Designing an antibody Fv against an acylphosphatase

The target is acylphosphatase from Thermogymnomonas acidicola: MGMKSYRVRFFGRVQGVNFRRSTADMARRLGVRGWVMNMPDGSVEALLQGPEERVRELVDYCRTSIRLASVTRVQLEEVEAEEFMDFTVRL

The starting binder is an antibody Fv, a pair of heavy-chain and light-chain variable domains: VH: QVQLVQSGAEVKKPGSSVKVSCRASGGKFSTYATSWVRQAPGQGLEWMGGILPFFGTTHYAQKFQGRVTITADASTSTAYMELSSLRSEDTAVYYCARDWGELTPGGIFAPNSLDYWGQGTLVTVSS VL: AIRMTQSPSSVSASVGDRVTITCRASQSVNNNFAWYQQKPGKAPKLLIYSSTLKGSGVPSRFSGSGSGTDFTLTISSLQPEDFATYYCQQEDGSPLTFGPGTKVDIK

Predicted complex (target, then binder):
């Protein structure tokens, strides 16, 4: 089973707490591609591209292990997306 | 188009178990939760529990805790509900439904709205 | 568990009538509230979610309102295909709970 793409939205205290950088660092370690960005409503959205197990590991890390963050809700949907070669932080 | 197709009707003896399958088509099975709701003859709807396969997390209504087991097989896009120690009051139509439920901070599935439903599976428990 | 009540338990109505169904939750559920339509022998169909938002393919004659503990489903002009049982549901707490249903019958 190859690469799949997932749109994920993290809610809670997730902006201004190093969330995007922590997500990007872990994504690169796991070989997950895509992007992460702050949303106007205070949430963080990411597009995560990789094997389902690696994407799940990344989402679990983001939900539980970013010290200054407090994630209260996670939305996740499999989507169609173009192929990415890296993982970027978007503004 | 999302479709949920359930296994056929069953007649069971008290004390036995039943396992109902729910095969999803139309994609995205692993990232949507599947909930199970039953409806006894002439009665309303009762949520039993659900599973969010992507995270491997389940949530059962306390009333059914210990008697219900909900599983999923992402490779076949199929959810299963098994109810054990059947009694006559378990006679009902059992529905699966796609659930907009989300992962909570505790890592459990929190159920929500049910947008697509299976056709229902009648389970009759009689001596 | 959050208890749900519905009123009326049944209503007889004619095509073209305005039908109003109410539901009350035993505690505030904010806007975490849905309505379902069920025809005899069929699975329920989602009509309204988040108290006011229409599900996919739901005709404009259906509308939902309310927040907190009191919620209303309105059918502005009843059509022949609307004769069914309607259930409310709270989705704020676990377990999900449904109202006892309101049957809308032909007068």
């Amino acid at each position: 089973m190859g690469m799949k793409s997932y749109r994920v939205r993290f809610f809670g205290r997730v902006q201004g707490v190093n969330f995007r950088r922590s997500t990007a660092d872990m994504a690169r370690r796991l070989g997950v591609r895509g992007w992460v960005m702050n949303m106007p409503d205070g949430s963080v959205e990411a597009l995560l591209q990789g094997p389902e197990e690696r994407v799940r590991e990344l989402v679990d890390y983001c939900r539980t292990s970013i010290r200054l963050a407090s994630v209260t809700r996670v939305q996740l949907e499999e989507v169609e997306a173009e192929e990415f070669m890296d993982f970027t932080v978007r503004l | 188009q999302v479709q949920l197709v359930q296994s056929g009707a069953e007649v069971k003896k008290p004390g036995s178990s039943v396992k109902v399958s729910c095969r999803a088509s139309g994609g995205k099975f692993s990232t949507y939760a599947t909930s199970w709701v039953r409806q006894a003859p002439g009665q309303g709807l009762e949520w039993m529990g659900g599973i969010l396969p992507f995270f491997g997390t389940t949530h059962y209504a306390q009333k059914f805790q210990g008697r219900v087991t909900i599983t999923a097989d992402a490779s076949t896009s199929t959810a299963y509900m098994e109810l054990s120690s059947l009694r006559s009051e378990d006679t009902a139509v059992y529905y699966c439904a796609r659930d907009w439920g989300e992962l909570t901070p505790g890592g459990i599935f929190a159920p929500n709205s049910l947008d697509y439903w299976g056709q229902g599976t009648l389970v009759t428990v009689s001596s | 568990a959050i208890r749900m009540t519905q009123s009326p338990s049944s209503v007889s109505a004619s095509v073209g009538d305005r039908v109003t169904i109410t539901c009350r939750a035993s505690q505030s559920v904010n806007n975490n509230f849905a309505w379902y339509q069920q025809k005899p022998g069929k699975a329920p169909k989602l009509l309204i979610y988040s108290s006011t938002l229409k599900g996919s393919g739901v005709p404009s004659r259906f509308s939902g309102s309310g927040s907190g503990t009191d919620f209303t489903l309105t059918i502005s002009s009843l059509q022949p295909e609307d004769f069914a049982t309607y259930y409310c549901q709270q989705e704020d707490g676990s377990p999900l709970t449904f109202g006892p249903g309101t049957k809308v019958d032909i007068k």

The target site combines a helix face (E52, V55, R56, V59, D60, R63) with strand residues Y6 and T72 to E78, flanked by loop residues V71 and V79. Initially, heavy-chain loops CDR-H1 and CDR-H3 meet opposite ends of the longer strand segment, while CDR-H2 lies against the helix. Numbering is sequential along each chain and follows no antibody scheme.

All structures and outcomes here come from structure prediction, and none is measured. Each variant is built on the working design, the best so far, and its edits are kept only if it improves on that design.

We begin with heavy-chain L103Y+G107F. L103 rests against target R63 and shares a backbone hydrogen bond with target V74, while G107 only grazes R63. Taken together, the edits appear to disfavor predicted binding. The variant cannot be placed reliably on the target. Two added rings may crowd the space near R63, but their effects cannot be separated.

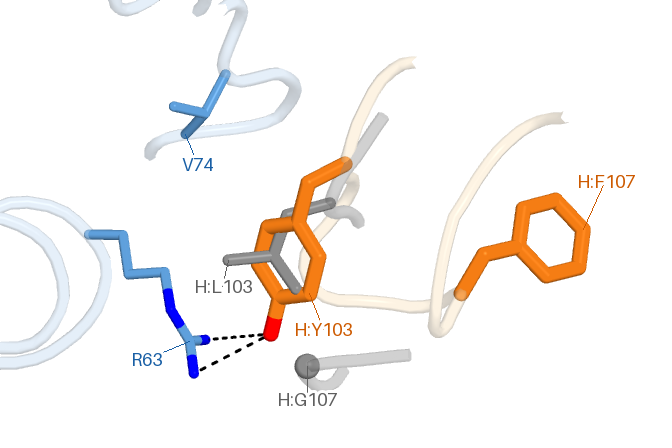
Heavy-chain L103Y+G107F near target R63 and V74, with old side chains in gray, new ones in orange and target residues in blue. Only one of the repeated predictions is pictured each time, with dashes for its possible hydrogen bonds; a bond that most other predictions lack is treated as absent in the text.

Heavy-chain K28S changes a CDR-H1 lysine that lies against target E77 and E78 and forms a salt bridge with E77. With K28S, the binder is predicted to rank far below the working design. No dependable binding geometry emerges. Serine is short and neutral, so it probably cannot replace lysine's reach toward this acidic patch.

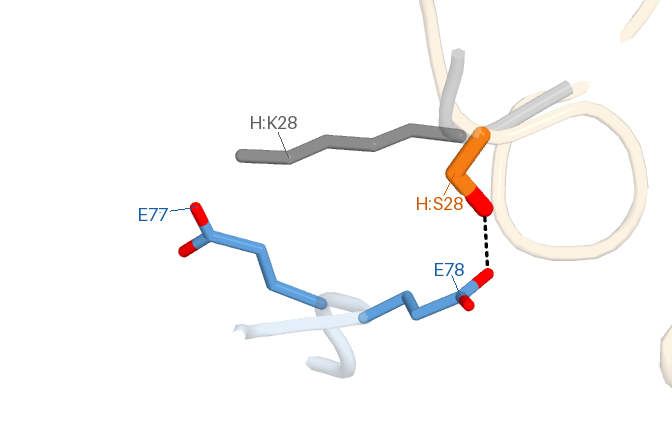
Heavy-chain K28S with target E77 and E78.

Heavy-chain S30T+G107Y alters two marginal contacts, that of S30 with target E52 and that of G107 with target R63. With the pair in place, predicted binding falls sharply. The complex is too uncertain to interpret. A ring at 107 again accompanies a loss, which suggests limited room, though the threonine may contribute.

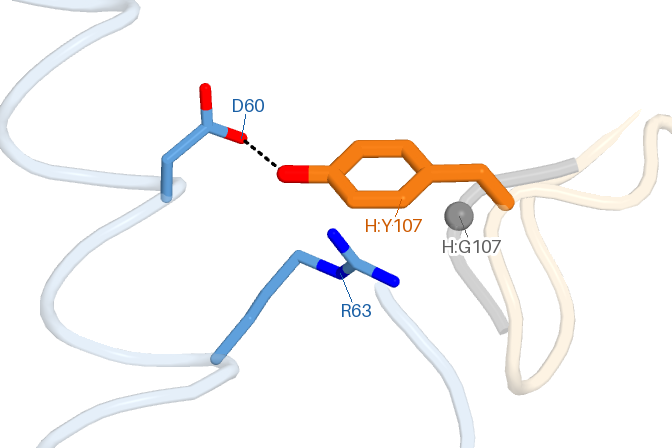
Heavy-chain G107Y with target D60 and R63.

Heavy-chain T31A replaces a CDR-H1 threonine that touches target Y6, L76 and E77 and hydrogen-bonds to the backbone of E78. Taken on its own, T31A appears to disfavor modelled binding strongly. The binder's placement is unresolved. Alanine lacks threonine's hydroxyl and branching methyl, so it plausibly gives up both hydrogen bonding and close packing.

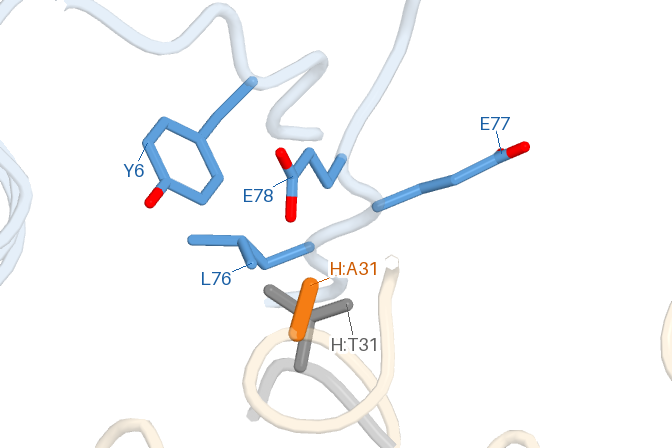
Heavy-chain T31A with target Y6, L76, E77 and E78.

Heavy-chain S30R changes the CDR-H1 serine that just brushes target E52. With S30R, the binder is expected to rank far above the working design. The arginine lies against E52 and forms a salt bridge with it. That pairing probably outweighs both the nearby positive charge of target R56 and the lost contact between heavy-chain K28 and target E78. S30R joins the working design.

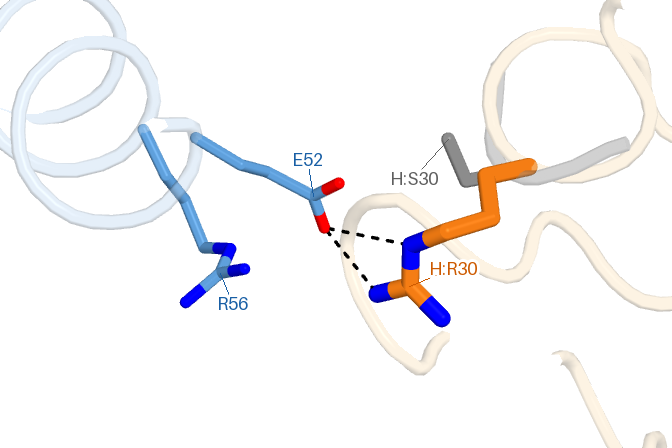
Heavy-chain S30R with target E52 and R56.

Heavy-chain P105L replaces a CDR-H3 proline that sits on target T72 and hydrogen-bonds through its backbone to target R63. With P105L in place, computed binding falls. Leucine still touches T72, but its backbone now bonds to that of T72 instead of to R63. Farther away, heavy-chain T31 and Y32 lose contact with target E77, and T31 loses its bond to target E78. Proline's rigidity may help seat the whole Fv along the strand.

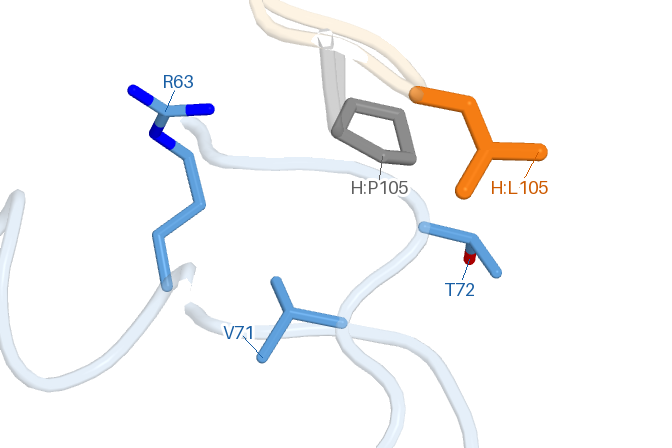
Heavy-chain P105L with target R63, V71 and T72.

Heavy-chain F54M+E102H spans two loops. In CDR-H2, F54 nestles among target Y6, E52, V55, R56 and L76, with its backbone bonded to R56. In CDR-H3, E102 makes a salt bridge with target R73 and a hydrogen bond with target Q75. Taken together, the edits appear to disfavor predicted binding heavily. Methionine keeps the same neighbors without the backbone bond, and histidine only leans on R73. The salt bridge from heavy-chain K28 to target E77 also disappears, as K28 touches E78 instead. Lost polar interactions are a likely cause, though neither edit can be singled out.

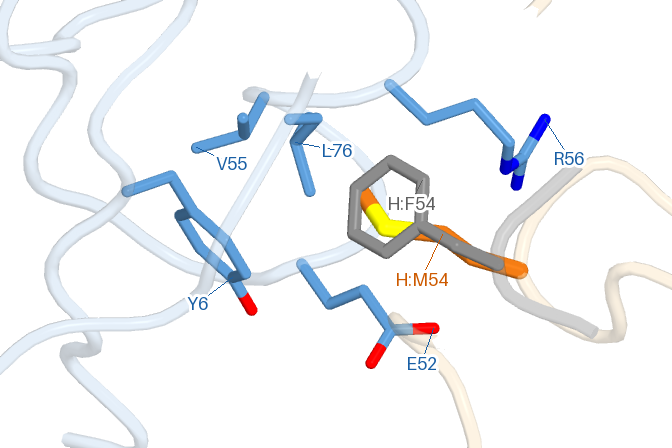
Heavy-chain F54M with target Y6, E52, V55, R56 and L76.

Heavy-chain G107D puts an acid where glycine skims target R63. With G107D, the binder is predicted to rank far below the working design. Aspartate does form a salt bridge with R63, but heavy-chain F54 loses its backbone bond to target R56. Heavy-chain K28 and Y32 also stop packing against target E77, while K28 gains contact with E78. Glycine may allow a loop shape or close approach that a side chain disturbs, at a cost one salt bridge cannot repay.

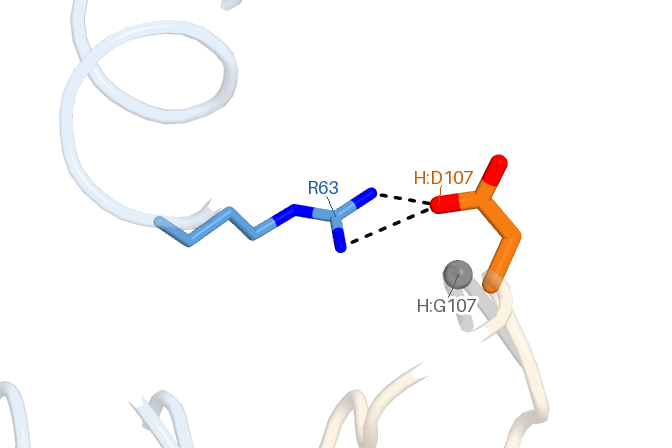
Heavy-chain G107D with target R63.

Heavy-chain G56R+T104D changes a CDR-H2 glycine with no consistent target contact and a CDR-H3 threonine at the fringe of target R63 and T72. With both in place, predicted binding rises. D104 remains peripheral, and heavy-chain R56 comes near the like-charged target R56. Heavy-chain L103 shifts its packing from target R63 to V74, and heavy-chain K28 and Y32 lose packing against target E77. These contacts do not readily explain the gain. Both edits are carried forward.

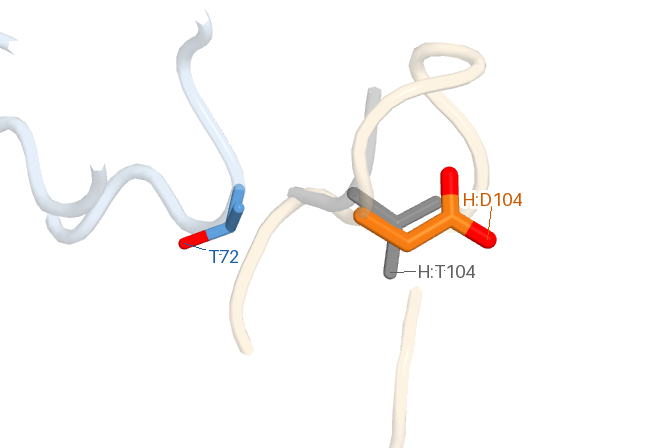
Heavy-chain T104D with target T72.

Heavy-chain W100R+L103I lies within CDR-H3. W100 has no lasting target contact, while L103 touches target V74 and pairs with its backbone. Taken together, the edits appear to favor modelled binding strongly. R100 lies against target Q75, and I103 touches both target R63 and V74 while keeping the backbone bond. Heavy-chain G101 gains a backbone-to-backbone bond with target L76, and heavy-chain K28 regains contact with target E78. Isoleucine's beta branch suits extended backbones, so the loop may now pair better with the target strand, although credit belongs to the two edits jointly. Both enter the working design.

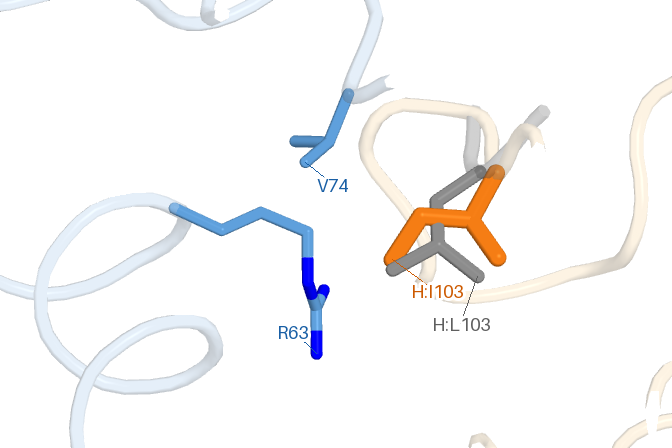
Heavy-chain L103I with target R63 and V74.

Heavy-chain F55Y+I103P changes the phenylalanine resting on target V59 and L76 and the isoleucine that touches target R63 and bonds to V74. With these edits, the binder is expected to rank far below the working design. No trustworthy arrangement is found. Proline has no amide hydrogen and may break the backbone pairing, while tyrosine may bring a hydroxyl into a nonpolar patch.

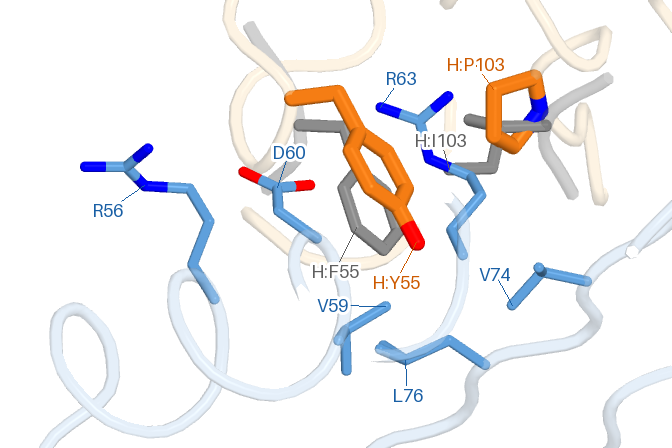
Heavy-chain F55Y+I103P with target R56, V59, D60, R63, V74 and L76.

Heavy-chain R30V+G107Q replaces the arginine paired with target E52 and the glycine at the edge of target R63. With both in place, computed binding falls steeply. The new contacts cannot be read with confidence. Valine cannot form the salt bridge, and glutamine adds a side chain where others have fared poorly, so either could be responsible.

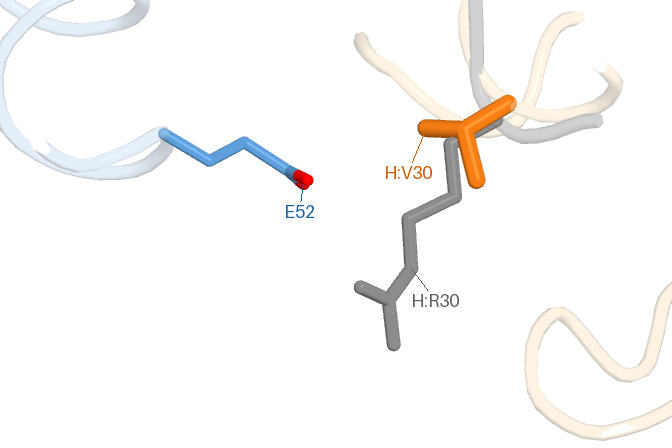
Heavy-chain R30V with target E52.

Light-chain D92V changes a CDR-L3 aspartate whose backbone hydrogen-bonds to target R73. Taken on its own, D92V appears to be binding-neutral in the prediction. Valine makes no persistent target contact, which suggests that the bond contributes little. The working design keeps its aspartate.

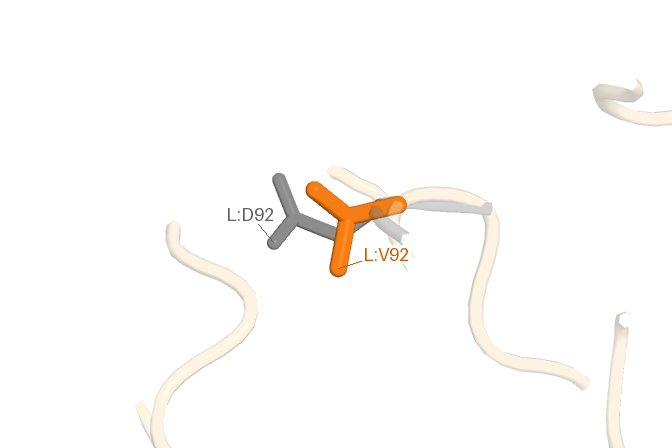
Light-chain D92V, with no target residue close enough to draw.

Heavy-chain G107D + light-chain D92N edits the glycine that grazes target R63 and the aspartate whose backbone meets target R73. With this pair, the binder is predicted to rank far below the working design. Its position on the target is uncertain. G107D is the likelier cause, since it produces a large loss alone in an earlier background.

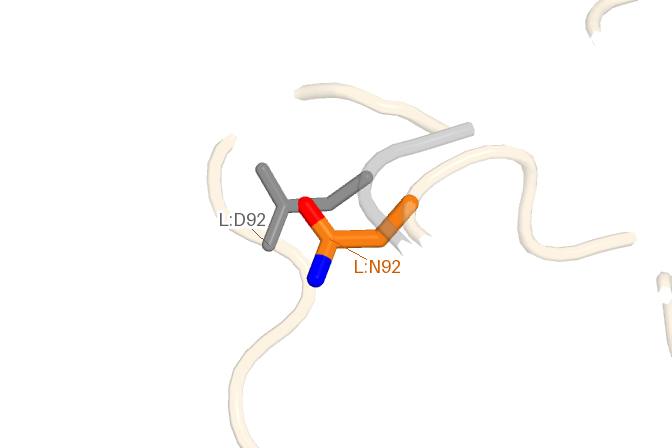
Light-chain D92N, with no target residue near enough to show.

Heavy-chain G106S + light-chain D92N changes the neighboring glycine, also in slight contact with target R63, along with the same aspartate bonded to target R73. With both in place, predicted binding stays about level. S106 still only brushes R63, and N92 has no regular target contact. A small side chain seems tolerated at 106, and the result supports attributing the preceding loss to G107D. Neither edit is kept.

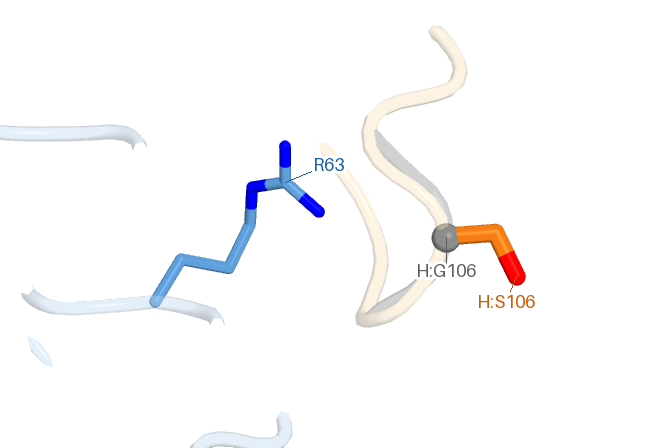
Heavy-chain G106S with target R63.

Heavy-chain F54P+R56L replaces the ring set among target Y6, E52, V55, R56 and L76, and the binder arginine near target R56. Taken together, the edits appear to disfavor predicted binding severely. No reliable complex results. Leucine would remove a charge repulsion, but proline removes the aromatic ring and constrains a backbone that bonds to the target. F54P is the more plausible cause, though it is not tested alone.

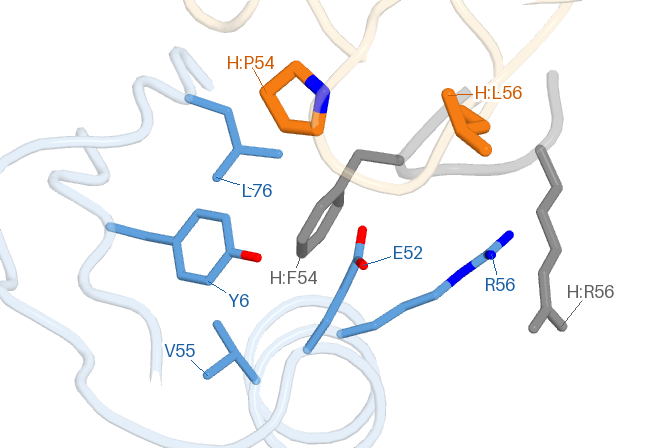
Heavy-chain F54P+R56L with target Y6, E52, V55, R56 and L76.

The best design overall carries heavy-chain S30R+G56R+W100R+L103I+T104D. It is predicted to rank far above the start, and its interface is modelled with confidence.

Its sequence is: VH: QVQLVQSGAEVKKPGSSVKVSCRASGGKFRTYATSWVRQAPGQGLEWMGGILPFFRTTHYAQKFQGRVTITADASTSTAYMELSSLRSEDTAVYYCARDRGEIDPGGIFAPNSLDYWGQGTLVTVSS VL: AIRMTQSPSSVSASVGDRVTITCRASQSVNNNFAWYQQKPGKAPKLLIYSSTLKGSGVPSRFSGSGSGTDFTLTISSLQPEDFATYYCQQEDGSPLTFGPGTKVDIK

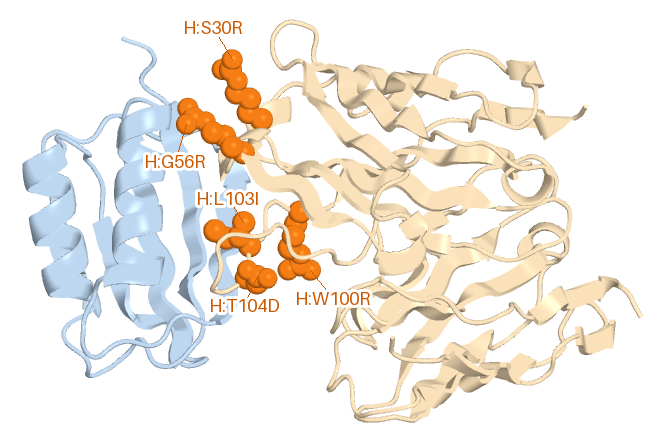
The whole final complex, with the target in pale blue, the binder in pale orange and side chains that differ from the start as orange spheres.

Against this target, the predictions favor a nonpolar center flanked by complementary charges. Heavy-chain F54 and F55 cover the patch around target Y6, V55, V59 and L76, and phenylalanine looks preferable at both, although each is changed only in a paired edit. On the acidic side, the predictions favor long, positive side chains at heavy-chain 28 and 30, facing target E78 and E52, and threonine at heavy-chain 31 to bond with the strand.

Along that strand, they favor backbone pairing of heavy-chain G101 and I103 with target L76 and V74. Heavy-chain R100 lies on target Q75, acidic heavy-chain E102 meets target R73 and Q75, and proline is preferred to leucine at heavy-chain 105. Heavy-chain G56R+T104D helps as a pair for unclear reasons, while heavy-chain 106 and light-chain 92 seem to tolerate the edits tried.

The predictions argue against shortening the CDR-H1 contact residues, against proline at heavy-chain 54 or 103, and against replacing heavy-chain G107. Every variant with a side chain at 107 ranks lower, even one that gains a salt bridge there, so a new contact has to be judged together with its effect on the rest of the interface.